The target was an ABM domain-containing protein from Gammaproteobacteria, possibly a single domain of the full protein. Its binding site combined helical surface with adjoining loops that offered backbone groups and several acidic side chains.

Target sequence: MIRVLIERHIAESLEVAYETRSRKVLQNAVAAPGFISGEALSNRNDPNNRFILSNWSSVSHWDRWYRSKERKELMAELIPMMDREEIITILEQNGS

Starting design, an 89-residue minibinder: NPIESLAKVFEGMTPEEQASLIKNIAKYYIRGIGDIDEESAKKQIKALFRSAEKKKEVKEILEELKKKYNSEVDKKVFKFIDRVIKEAQ

Folding the sequences together gives this model.
């Protein structure tokens, strides 16, 4: 089991457009093979700084979702709502 | 079609949101984010601007944003936007 941290920053004035589209991406991720759980978080001091923290069965399951046509198509509408590239960090438990 | 999908989203936006989206697309090109090339950025901004119902308001808000965002990168962004919008008119 692995954890994936996605960091994003919403462009000024595009918060509603981001929320609508990011919800669609998460809804489709929930249905993807290997998805376990996920949550959407905000930086308390910069509400446009957003995070998705998710758990996946394996790196291979995550990679398949990440590179999928489904994700690519959904992200095409979401990316223009962010003012920088998302940062993706794949995390494993210490002592593995 | 990504351009067609984004045009429908853009149509439902306020002029403030529309200006911010145009600025953000131009920023992606200028910053080299997401492998967007110049032709693609120009085509997308032209299509979006041409679809705006309140073009004058969008241009006015872009001028306001130019005053707010004045770094060297921002200057390149707004110079690019000004050129592309002039071509779209």
């Amino acid at each position: 089991m692995i954890r994936v941290l996605i960091e994003r920053h919403i462009a000024e004035s595009l918060e509603v457009a981001y929320e609508t589209r990011s919800r669609k991406v998460l809804q489709n991720a929930v249905a993807a093979p290997g998805f376990i759980s996920g949550e959407a978080l905000s930086n308390r001091n910069d509400p446009n700084n957003r995070f998705i923290l998710s758990n996946w069965s394996s790196v291979s399951h995550w990679d398949r979702w990440y590179r999928s046509k489904e994700r690519k198509e959904l992200m095409a509408e979401l990316i223009p709502m962010m003012d920088r590239e998302e940062i993706i960090t794949i995390l494993e438990q210490n002592g593995s | 079609n990504p351009i067609e999908s984004l045009a429908k989203v853009f149509e439902g936006m306020t002029p403030e949101e529309q200006a911010s989206l145009i600025k953000n697309i131009a920023k992606y090109y200028i910053r080299g984010i997401g492998d967007i090339d110049e032709e693609s950025a120009k085509k997308q901004i032209k299509a979006l601007f041409r679809s705006a119902e309140k073009k004058k308001e969008v241009k006015e808000i872009l001028e306001e944003l130019k005053k707010k965002y004045n770094s060297e990168v921002d200057k390149k962004v707004f110079k690019f936007i000004d050129r592309v919008i002039k071509e779209a008119q």

All structures and binding changes described here were predicted computationally rather than observed. In the starting complex, binder helix 2 ran from target S13 and L14 to the target's I79–D83 segment, while helix 1 lay against target R21, E77 and P80. Binder K68 and Y69 engaged target E12. Each design was made from, and compared with, the best one so far, termed the current lead.

Carrying N24R+Y28S, the binder was predicted to bind far worse than the starting design. In helix 2, N24 had hydrogen-bonded to the backbone of target P80 and M82, and Y28 to that of I79 and M82, while also resting against I79, M82 and D83. The variant could not be placed reliably, and the effects of lengthening one side chain and shortening the other could not be separated.

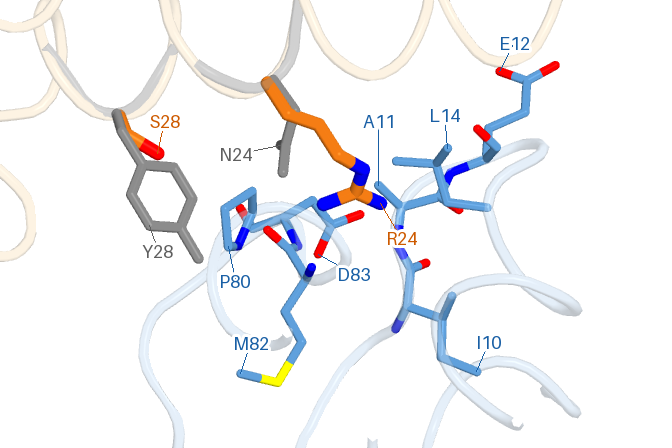
N24R+Y28S laid onto the earlier pose near target P80, M82 and D83, with old side chains gray, new ones orange and target residues blue. The close-ups each come from a single predicted structure, whose polar contacts are dashed; the text goes by what most predictions agree on, which may be fewer bonds.

With L21D, the binder was expected to bind the target far less avidly. L21, in helix 2, had packed against target P80, and no dependable binding mode emerged with aspartate. Burying a carboxylate against a nonpolar proline ring was probably too costly.

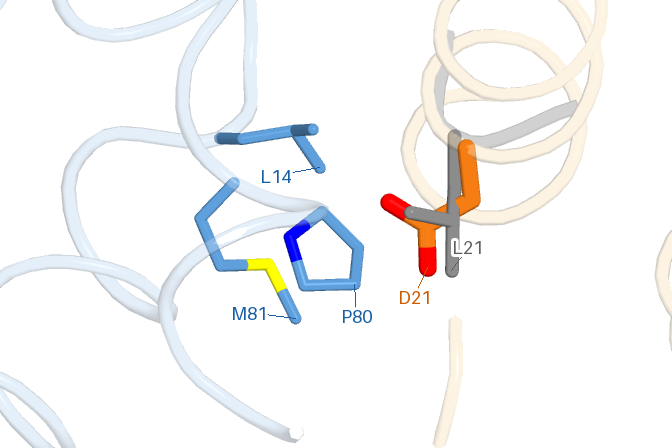
L21D laid onto the earlier pose near target L14, P80 and M81.

I33H+Y69N probably impaired binding, according to the model. Both positions lay in binder loops. Histidine only grazed target E85, against which I33 had packed, and asparagine did not preserve the hydrogen bond from Y69 to target E12, perhaps for lack of reach. Either loss could have been responsible.

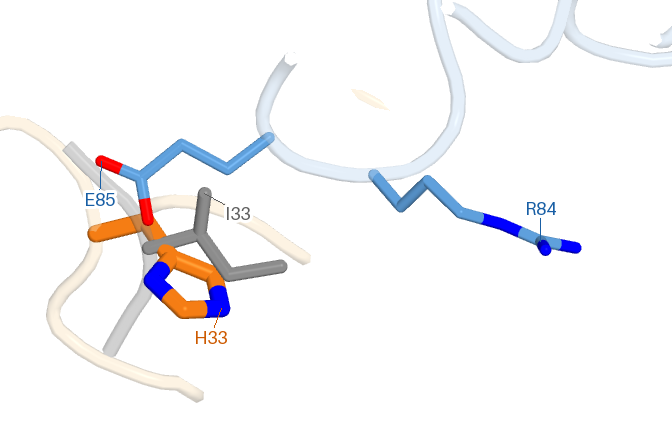
I33H beside target R84 and E85.

Carrying N24L, the binder was computed to bind far worse than the current lead. Leucine is close to asparagine in size, but its side chain cannot hydrogen-bond to the backbone of target P80 and M82, and the complex became poorly defined. This single mutation suggested that the polar amide was an important anchor.

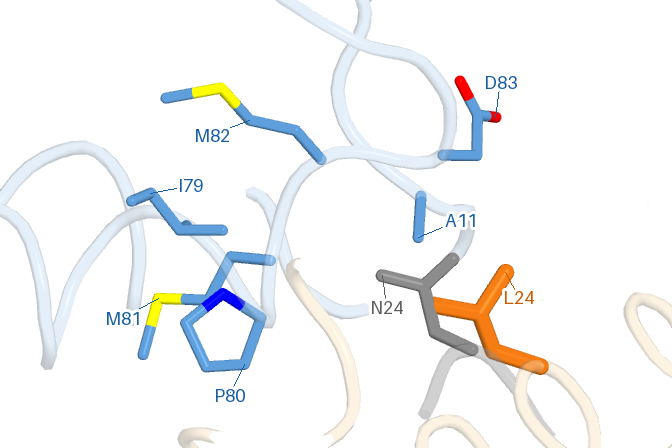
N24L beside target P80, M81 and M82.

With P2W+V9D, the binder was expected to bind much as before, and the pair was not kept. In helix 1, tryptophan spread over target A76, I79 and P80, where proline had only brushed A76. Aspartate, however, exchanged valine's packing against target R21 for a position near the like-charged E77. Binder S5 also lost its packing against target E77, and binder E16 its contacts with target S13. Gains and losses may have cancelled.

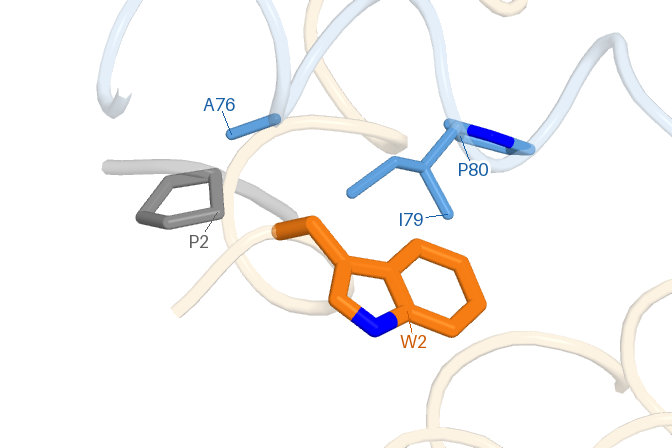
P2W near target A76, I79 and P80, with the old binder laid onto the new pose.

L21Y probably made little difference to modelled binding and was not retained. Tyrosine preserved the contact with target P80, reached M81 and hydrogen-bonded to the E77 backbone. Nearby, binder N24 and I25 gained packing against target P80, but N24 lost its bond to target M82 and binder M13 left target M81. The position apparently accommodated a larger, mostly nonpolar side chain without net benefit.

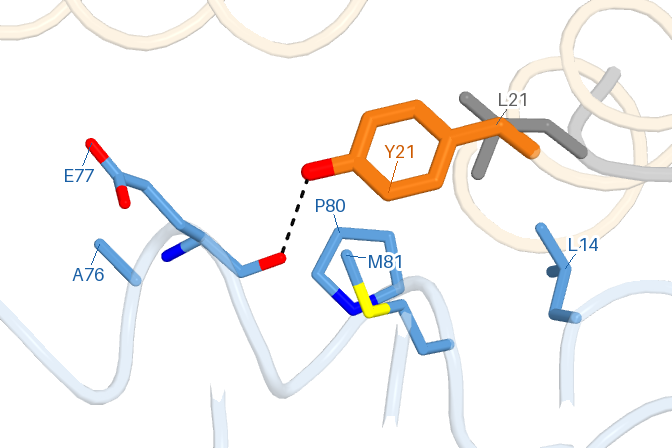
L21Y among target E77, P80 and M81.

Carrying N24H+Y28W, the binder was predicted to bind far worse than the current lead. Both original residues had bonded to backbone in the target's I79–M82 stretch, and the variant had no well-defined placement. Given the N24L result, losing the asparagine was a plausible cause, although this pair did not isolate it.

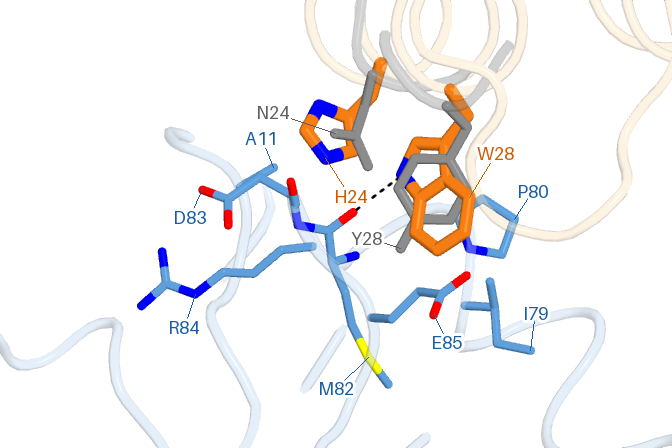
N24H+Y28W beside target I79, P80 and M82–E85.

With S20K, the binder was expected to bind much less avidly. S20, in helix 2, had sat against target L14 and hydrogen-bonded to the E12 backbone. No reliable complex was obtained with lysine, which may have been too long for this close approach despite the acidic target residue nearby.

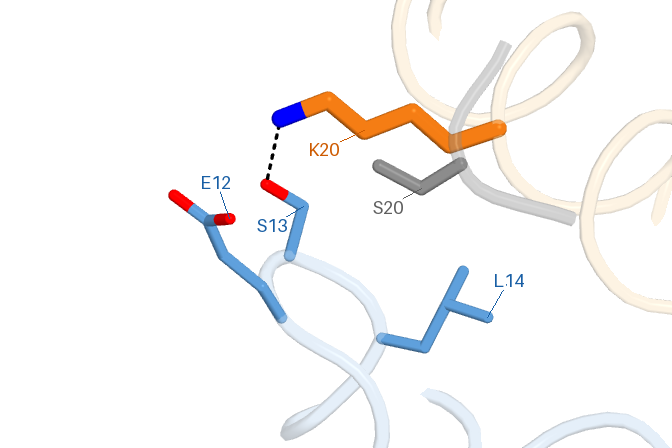
S20K beside target E12, S13 and L14.

L21V+Y69T sharply impaired predicted binding. Valine touched target L14 and M81 in place of P80. Threonine lacked the tyrosine's hydrogen bond to target E12, and the salt bridge from binder K68 to that glutamate also disappeared. Because separate parts of the interface changed, neither mutation could be blamed alone.

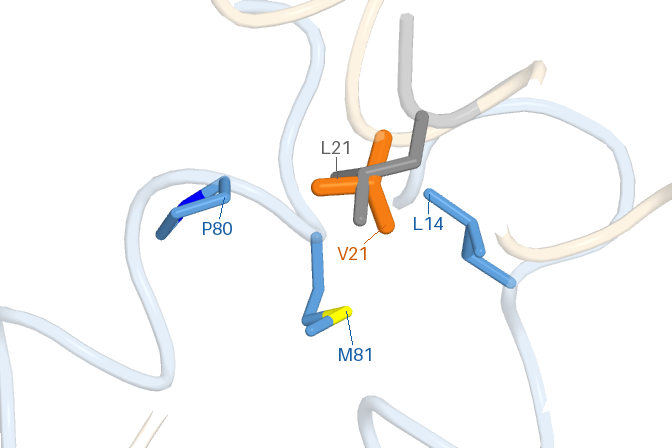
L21V among target L14, P80 and M81.

Carrying E17R, the binder was computed to bind far worse than the current lead. E17, in helix 2, had only skimmed target S13 and L14, yet the arginine variant could not be positioned with confidence. Such light contacts did not explain so large an effect.

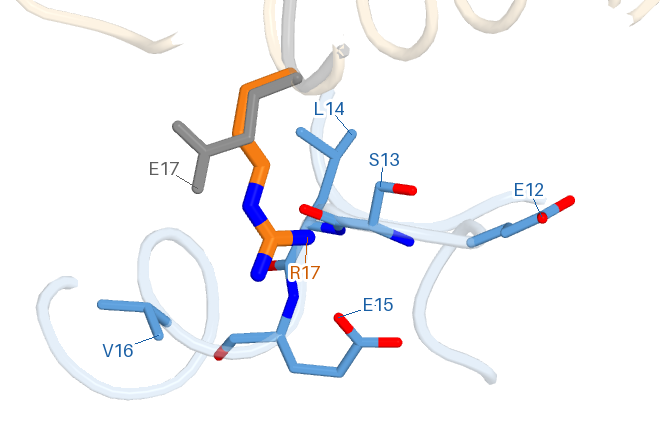
E17R laid onto the earlier pose near target E12–V16.

With S5D+M13Q, the binder was expected to bind far less avidly. S5, in helix 1, had rested against target E77, and the loop residue M13 against target M81. The variant's placement was uncertain. Aspartate may have been repelled by E77, and polar glutamine may have been a poor partner for M81, but the two effects were not separated.

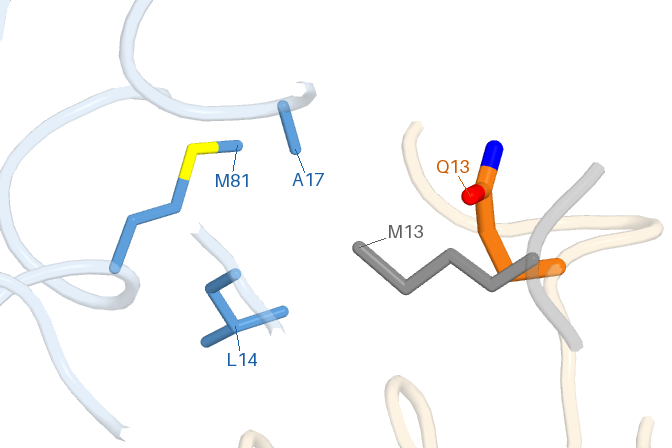
M13Q near target L14, A17 and M81.

S20A probably improved binding, as modelled, and this design became the current lead. Alanine stayed against target L14 but gave up the hydrogen bond to the E12 backbone, and binder S5 lost its packing against target E77. No new contact explained the gain. Taken with S20K, it suggested a tight space where a small, helix-favoring residue was worth more than a hydroxyl group.

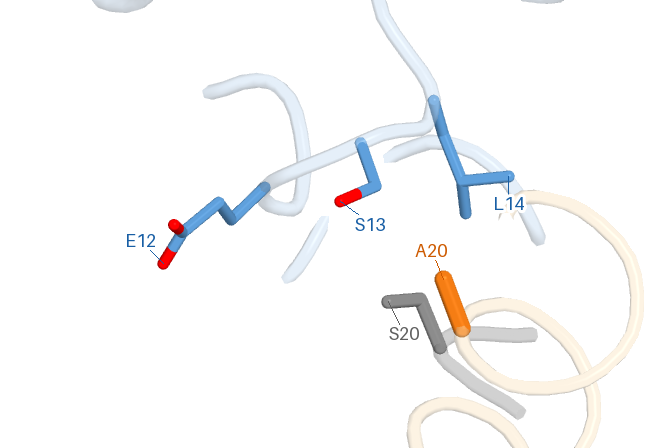
S20A beside target E12, S13 and L14.

Carrying S5D+E17F, the binder was predicted to bind far worse than the new lead. In that lead, S5 hydrogen-bonded to target E77, and binder E17 lightly touched target S13, L14 and V16. No trustworthy arrangement was found for the variant. Repulsion from E77 was again possible, but replacing E17 had already been damaging without S5D.

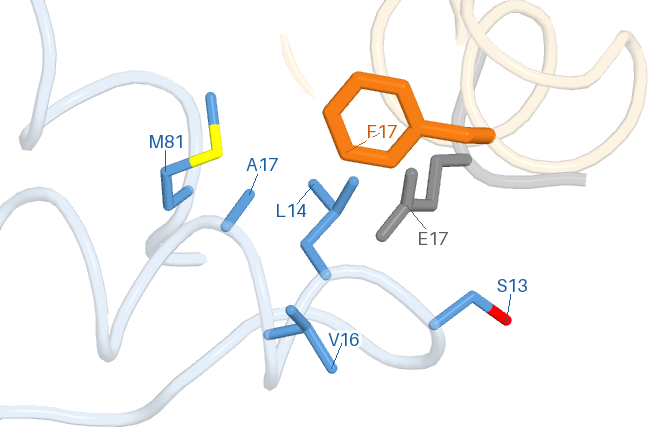
E17F near target S13, L14 and V16.

With N24D+Y69Q, the binder was expected to bind much less avidly. The mutations altered the residues that bonded to the target's P80 and M82 backbone and to E12, and the binding mode was unresolved. Aspartate has asparagine's shape but cannot donate side-chain hydrogen bonds to backbone carbonyls. That offered a likely explanation, although Y69Q may have contributed.

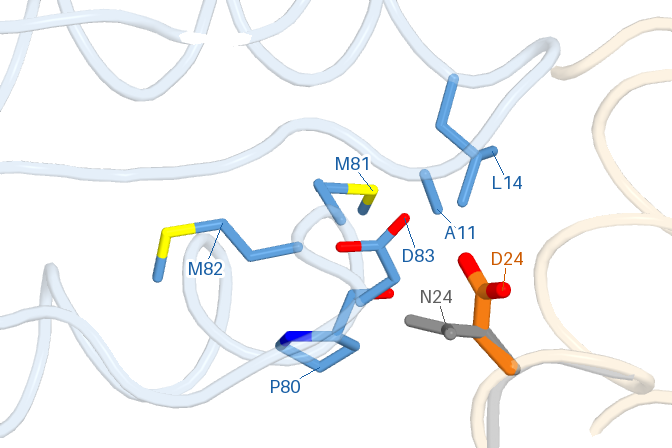
N24D laid onto the earlier pose near target P80, M82 and D83.

Y28W+I33L improved predicted binding, and both mutations were carried forward. Tryptophan kept the packing against target I79 and the hydrogen bond to the M82 backbone, lost the bond to I79, and extended over R84 and E85. Leucine only grazed target D83–E85, whereas isoleucine had packed against E85. Binder S5, L21 and N24 gained packing against target E77, M81 and A11, respectively. The broader ring may have supplied the benefit, but it was not tested alone. Its acceptance here pointed to N24H as the likelier liability in N24H+Y28W.

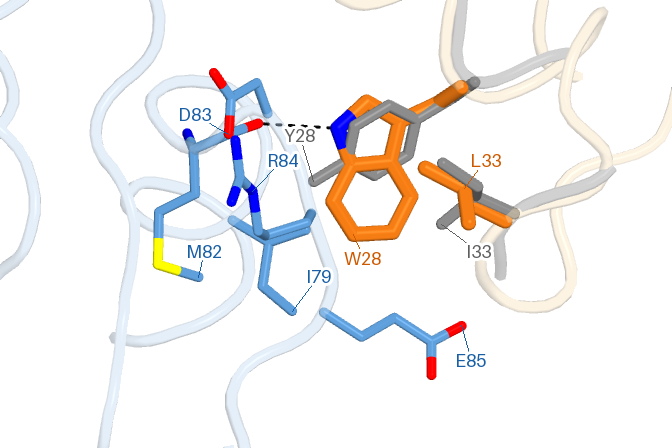
Y28W+I33L beside target I79 and M82–E85.

Carrying L48F+V73T, the binder was computed to bind better than the current lead and replaced it. Neither position 48, in helix 3, nor position 73, in helix 5, made persistent contact with the target before or after mutation, and binder S5 lost its packing against target E77. The contacts therefore did not account for the gain, which may have arisen within the binder's own fold.

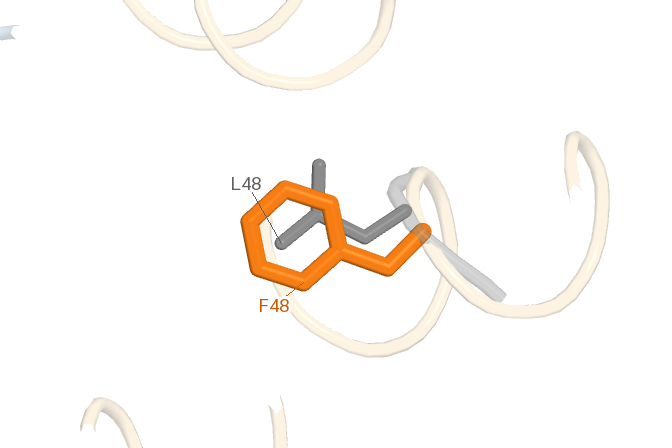
L48F, with no target residue close enough to be drawn.

With E16R, the binder was expected to bind less avidly. E16, in helix 2, had hydrogen-bonded to target S13, which arginine scarcely contacted. A carboxylate can accept a hydrogen bond whereas a guanidinium group donates them, which may explain the preference.

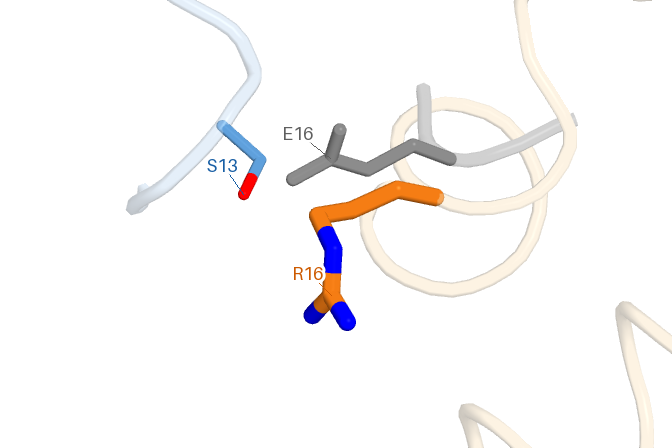
E16R beside target S13.

I81V probably made no appreciable difference to modelled binding and was not adopted. Neither residue at this helix 5 position engaged the target consistently, so the slightly smaller side chain had no direct interaction to lose.

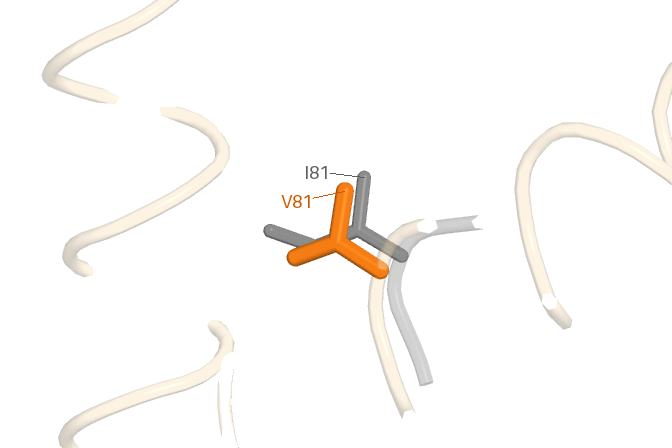
I81V, with no target residue near enough to appear.

Carrying S71T, the binder was predicted to bind worse than the current lead. This loop position made no lasting target contact with either residue, but binder L21 lost its packing against target M81. The branched threonine may have altered the loop and affected the interface indirectly.

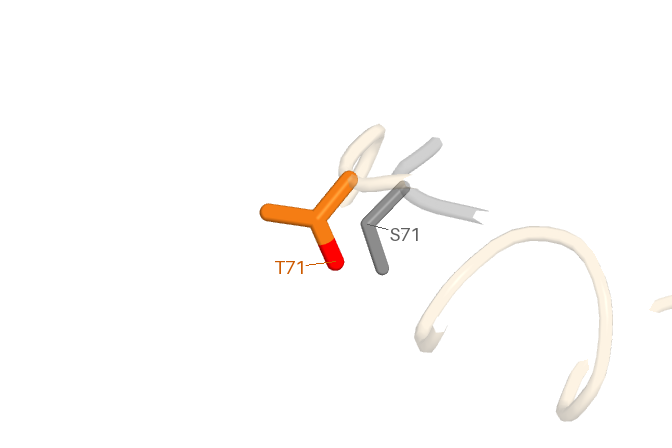
S71T, with no target residue close enough to be shown.

The best design overall carried S20A+Y28W+I33L+L48F+V73T and was predicted to bind far better than the starting design, with a confidently modelled interface.

Final sequence: NPIESLAKVFEGMTPEEQAALIKNIAKWYIRGLGDIDEESAKKQIKAFFRSAEKKKEVKEILEELKKKYNSETDKKVFKFIDRVIKEAQ

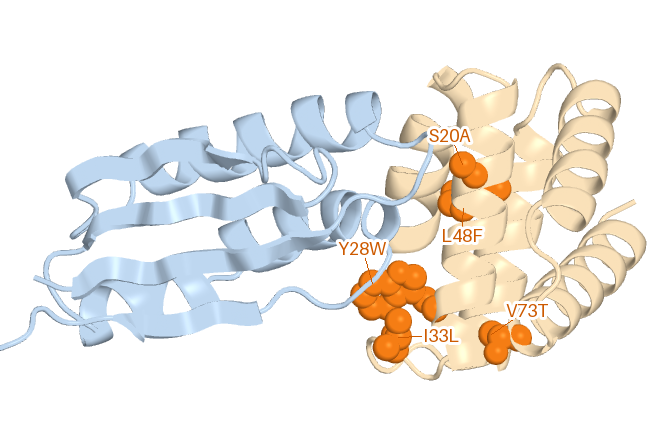
The final complex, with the target pale blue, the binder pale orange and side chains differing from the start as orange spheres.

Overall, the predictions favored a binder whose helix 2 combined hydrogen bonds to the target backbone with nonpolar packing. The preferred residues were asparagine at 24 for the backbone of target P80 and M82, a small alanine at 20 against target L14, and leucine or tyrosine at 21 over target P80 and M81. A large aromatic hydrogen-bond donor suited position 28, best as tryptophan accompanied by L33. At the edges, the favored designs kept binder E16 bonded to target S13, binder K68 and Y69 engaged with target E12, and binder M13 against target M81. Away from the interface, they gained from F48 and T73 as a pair.

The predictions disfavored replacing binder N24, a long charged residue at 20, a carboxylate at 21, arginine at 16 or 17, and threonine at 71. Aspartate at 5 and smaller polar residues at 69 also accompanied weaker predicted binding, although they were tested only alongside other mutations.